# Mutating a minibinder against a PemK/MazF family toxin

The target was a type II toxin-antitoxin system PemK/MazF family toxin from a candidate division KSB1 bacterium.

Target sequence: MKSLRIRRGEIYLAQLFEFPHEDETAVGKERPVLVVQNDEDNDNQHYPFVIVAPFSTKKLDRVYKQDVALKAGEGGLGSDSKILLGILRTILKSDLIRRLGKLNKQRLEEVNIKLFRELGFLER

Starting binder: MSDDAKLIKELNDFKDALKNKESAKELEKKVRKVIKALKKVKNKHLKAPKAYLIQQFEEYLKWLEKEGKPSGILAALTLIAEVMRYLFFH

Predicted structure:
């Protein structure tokens, strides 16, 4: 496999199936995803997986506390969107098609905090 | 037991094995049962993604066989969660 150099915090166009909450069938689509997997696993050419968080442009009036809302132009994305940190996905590294951009440092820190909370490290 | 119910059982058994960090041999056994059950299911929400999901579990099985020890736990748990989301969609 010809390697993409995958880094945590990068945004890729990826092939994945969407959950069919918006029509009656699952749809395989090219969709933006955020790489959240650690770079040791990203760099391991023998490990076939990458863990990603999908973006959504739908239901932007329903941003849950674990989501991160982005404005058009951020991360190389053309539309307002949200990062769905509550539904991490495992896909094959070969399902990453091309790099769209990356989160800036502030946004990645926001992602890190929300992932940390999702994993139960921030008590309330 | 229905094909969906069998798949749910095998997914839960695999999830428990992952959480308990059972040996690679035990994880391989459980993943094979998930693959077998997933091939039989006729749930309409899984119709389109079934072949892809099977491929993912088969790649995980290959990784385990090569690694020889329990690894890729989070990746496997997220695959289980994805199948469960299709099974319980309304």

Every structure and reported effect came from prediction rather than measurement.

## W63L+T78E

The W63L+T78E variant was predicted to be a far weaker binder than the starting design, which remained the running best. Binder W63 had rested against target H46 and Y47, and binder T78 had hydrogen-bonded to target T90. Losing the large ring or introducing a charge could have been responsible, but the variant could not be placed reliably.

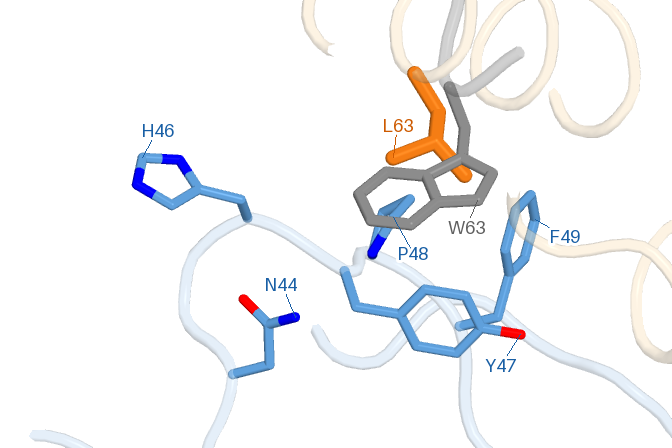
W63L near target H46 and Y47, with the old side chain gray, the new one orange and target residues blue. These views use one predicted model apiece and draw its polar contacts as dashes; a bond that most other predictions lack is treated as absent in the text.

## K44R+H45L

In the prediction, K44R+H45L seemed to bind about as strongly as the running best. Binder position 44 made no lasting contact with either side chain, and position 45 only grazed target P20, E24 and A26. Both were probably too peripheral to matter, and neither mutation was kept.

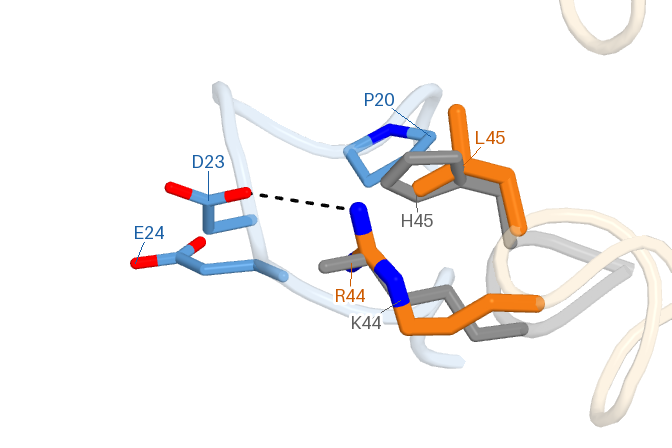
H45L and K44R with target P20, D23 and E24.

## Q56V+Y60S+K66M+L74A

With Q56V+Y60S+K66M+L74A applied, predicted binding was greatly reduced. The mutations removed hydrogen-bonding groups from binder Q56 and K66, which had reached the target's T90 backbone and H46, respectively. They also shrank binder Y60 and L74, which had covered target F49 and I51. No dependable bound structure emerged, and the costliest loss remained unknown.

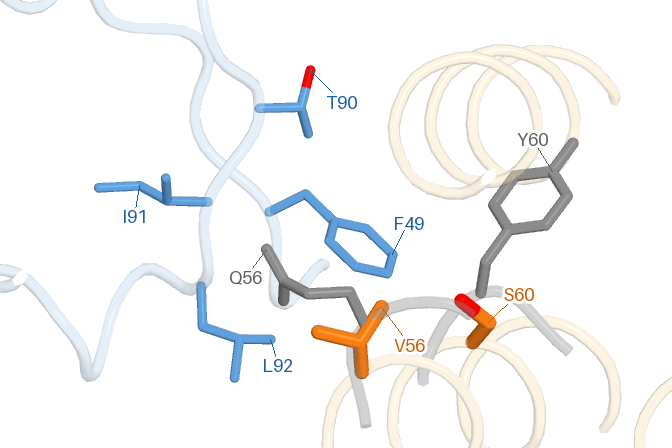
Q56V and Y60S with target F49, T90 and L92.

## A48L+E82I+Y86M+F89H

Put simply, A48L+E82I+Y86M+F89H was predicted to make the binder stick less tightly. Binder I82 touched target F19 and R89 but could not replace glutamate's salt bridge to R89. Binder M86 kept target F19 while losing P20 and A26, and binder L48 and H89 also reached less of the target. The lost charge pair and aromatic surface were plausible causes.

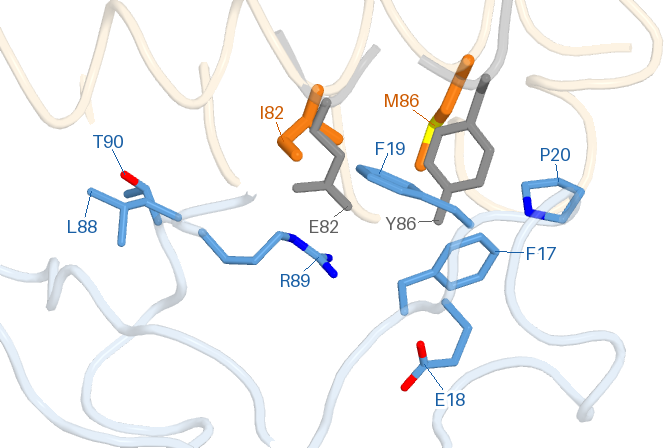
Y86M and E82I with target F19, P20 and R89.

## Y52K+E59M

With Y52K+E59M, the binder was expected to bind far more avidly, and it became the running best. On helix 3, binder K52 still lay against target F17 but replaced tyrosine's hydrogen bond to target D95 with a salt bridge. Binder E59 had held a charge against nonpolar target F49 and L92, whereas methionine nestled against P48 and L92. Both mutations appeared to improve the chemical match, though neither was tested alone.

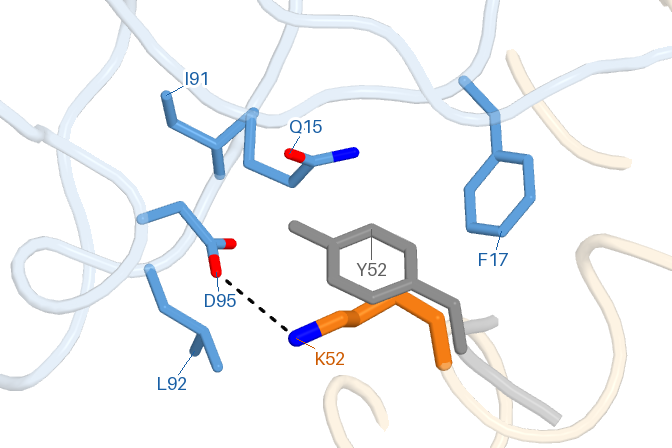
Y52K with target F17 and D95.

## K52F+Q55Y+Q56F+A75L

The K52F+Q55Y+Q56F+A75L variant was computed to be a much weaker binder than the running best. Its placement was uncertain, but phenylalanines could reproduce neither binder K52's salt bridge nor Q56's hydrogen bond. Added bulk may also have crowded the interface, particularly where the small binder A75 had sat against target F49 and T90.

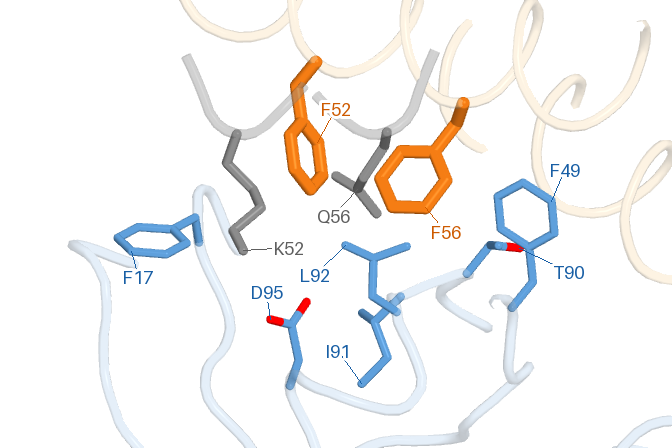
Q56F and K52F with target F17, T90 and D95.

## L79M+Y86W+F89H+H90Q

As modelled, L79M+Y86W+F89H+H90Q seemed to bind more strongly, and all four mutations joined the running best. On helix 4, binder M79 reached target F49 as well as T90, while the broader ring of binder W86 extended from target F19 and P20 to F17, E18 and A26. Binder H89 settled against target P20, and binder Q90 made no stable contact. Wider packing probably explained the combined gain.

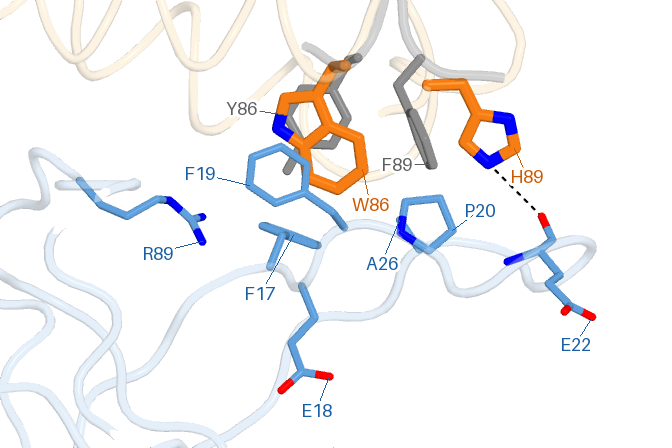
Y86W and F89H with target F17, F19, P20 and A26.

## K52W+T78R

With K52W+T78R applied, computed binding fell sharply, and no trustworthy complex emerged. Tryptophan removed the charge that had paired with target D95. Arginine put a long, charged side chain where binder T78 had bonded to target T90. Either could have disrupted the fit.

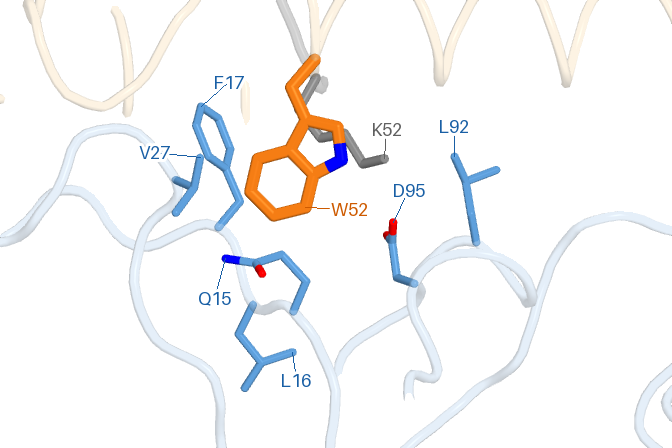
K52W with target F17, L92 and D95.

## M79L+E82R

In short, M79L+E82R made the modelled binder stick far less tightly. Binder L79 retained methionine's partners, target F49 and T90. Binder R82 found a hydrogen bond to the target F17 backbone, but set a positive charge beside target R89. Turning a salt bridge into repulsion was the likelier cause.

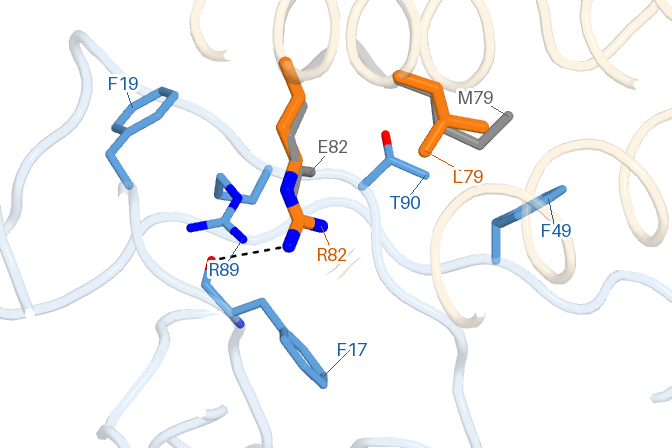
E82R and M79L with target F17, F49 and R89.

## Q56M+E82S+R85E+H89Q

With Q56M+E82S+R85E+H89Q, the binder was expected to bind less avidly. Binder M56 traded a hydrogen bond for broader packing, and binder Q89 stayed on target P20. The salt bridge to target R89 moved from binder position 82 to E85. Serine's short reach may have hurt, as may binder W86's withdrawal from target F17, E18 and P20.

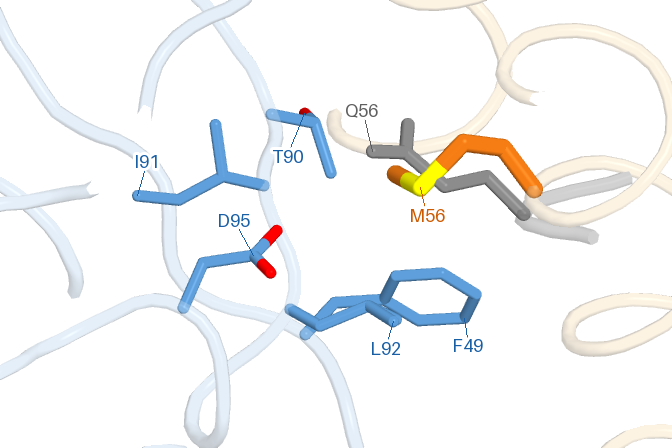
Q56M with target F49, T90, I91 and L92.

## E82M+R85E

The E82M+R85E variant was much like the running best in predicted binding and was not kept. Binder E85 again took over the salt bridge to target R89, while binder M82 lay against target R89 and T90. This suggested that either position could supply the negative charge if nearby packing was preserved.

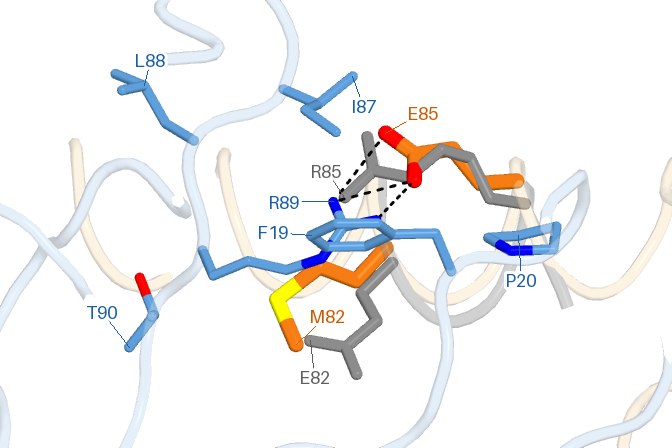
E82M and R85E with target R89 and T90.

## P49T+K66N

The P49T+K66N variant appeared, by prediction, to bind less strongly than the running best. Binder T49 touched target E18 as well as F17, but binder W86 lost both, along with target F19. Binder N66 was apparently too short to keep lysine's hydrogen bond to target H46. Either loss could have mattered.

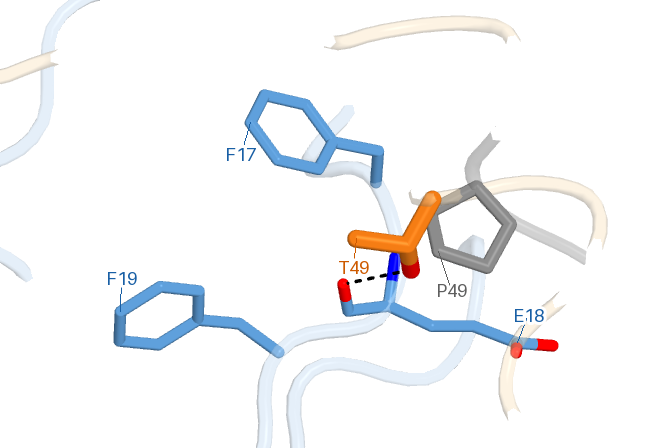
P49T with target F17, E18 and F19.

## Q55K+R85L

With Q55K+R85L applied, modelled binding was greatly reduced. Binder K55 leaned on target L92, and binder L85 kept target F19 while removing a like charge near target R89. Binder W86 did lose target F17, E18 and P20, but the contacts did not clearly explain so large a drop.

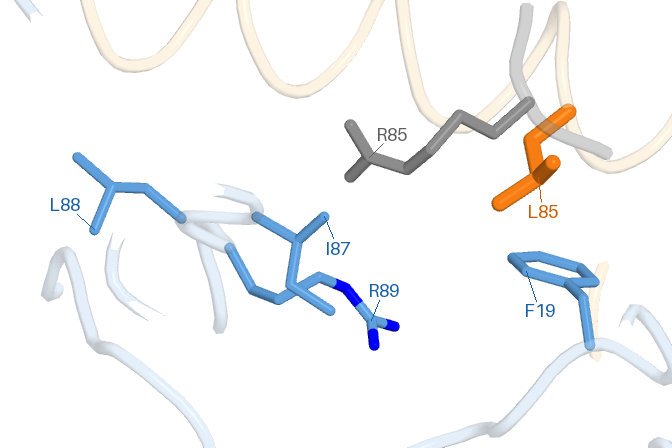
R85L with target F19, I87 and R89.

## K52Y+M59A

Put simply, K52Y+M59A was predicted to loosen the binder's grip greatly. Binder Y52 kept target F17 but lacked the salt bridge to target D95. The small binder A59 touched target F49 instead of P48 and L92. This reinforced the value of the lysine and methionine without separating their contributions.

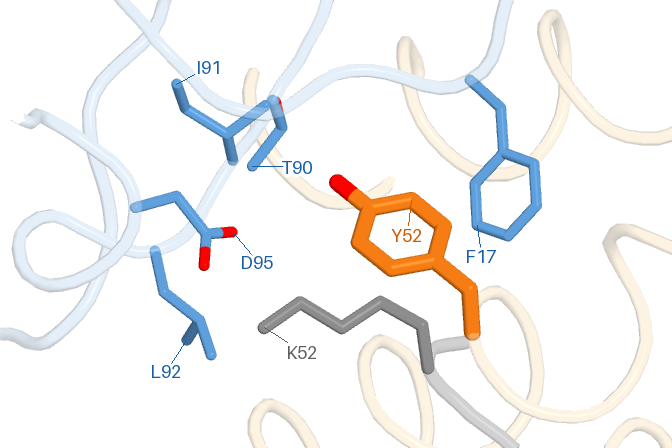
K52Y with target F17 and D95.

## Q56L+T78I

With Q56L+T78I, the binder was predicted to bind more avidly and became the running best. Both positions gave up hydrogen bonds to target T90. In exchange, binder L56 fitted against target I91 and L92, and binder I78 against target I51, L88, R89 and T90. Nonpolar packing apparently outweighed the polar bonds in this largely hydrophobic patch.

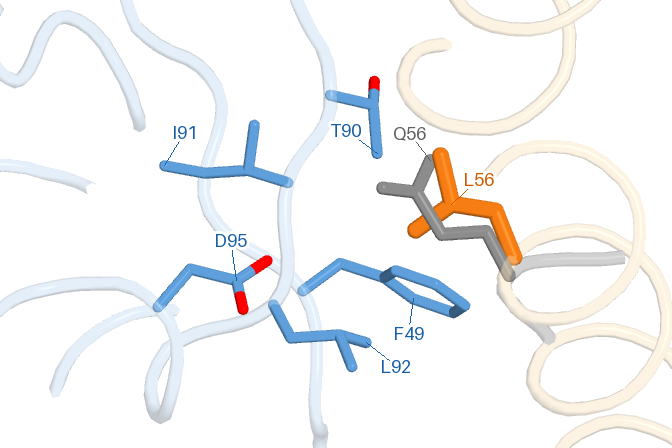
Q56L with target T90, I91 and L92.

## K66R+W86N

The K66R+W86N variant was about level with the running best in computed binding and was set aside. Binder R66 preserved the hydrogen bond to target H46 and added packing there, while binder N86 retained only target F19. Gains elsewhere may have offset the lost ring, or tryptophan mattered less than its contacts implied.

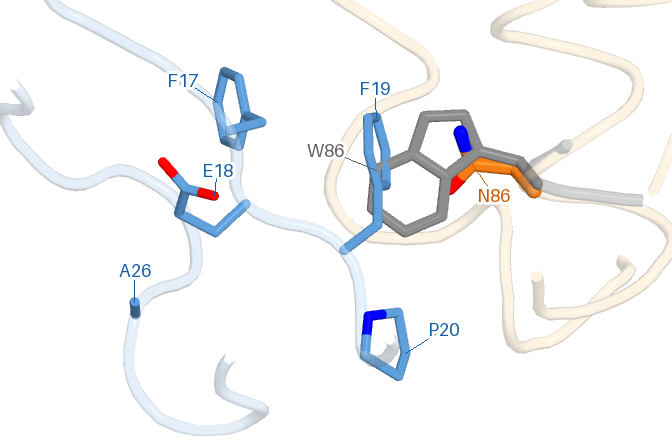
W86N with target F17, F19, P20 and A26.

## E10R+A48G+R85M+W86Y

The modelled E10R+A48G+R85M+W86Y variant seemed to bind about as strongly as the running best and was not adopted. Binder position 10 lay outside the interface. Binder G48 exchanged packing for a backbone hydrogen bond to target T25, perhaps balancing the narrower contacts of binder M85 (target F19) and Y86 (target P20 and A26).

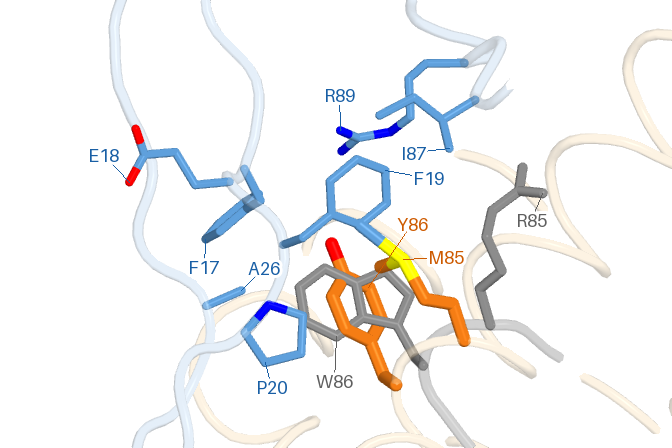
W86Y and R85M with target F19, P20 and A26.

## The final design

The best design carried Y52K+Q56L+E59M+T78I+L79M+Y86W+F89H+H90Q and was predicted to bind far more strongly than the start.

Final binder: MSDDAKLIKELNDFKDALKNKESAKELEKKVRKVIKALKKVKNKHLKAPKAKLIQLFEMYLKWLEKEGKPSGILAALIMIAEVMRWLFHQ

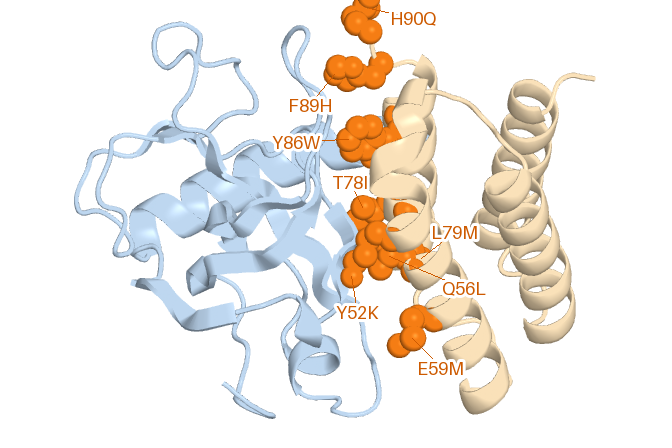
The final complex, with the target pale blue, the binder pale orange and mutated side chains as orange spheres.

## What the predictions favored

Binder helices 3 and 4 carried the interface. The predictions favored nonpolar L56, M59, I78 and M79 over the target surface around F49, I51, T90 and L92. They also favored two charge pairs: binder K52 with target D95, and a binder glutamate with target R89, supplied by E82 or by E85 alongside M82.

At the edges, a long hydrogen-bond donor at binder position 66 appeared to suit target H46. Binder W86 covered the target loop around F19, though it was replaceable in combination with other mutations.

The predictions argued against charge at binder position 78, arginine at 82 and aromatic residues at 52. Shrinking binder M59, Y60, W63 or L74, or enlarging A75, also accompanied large predicted losses. Each of these cautions rested on mutations made in groups.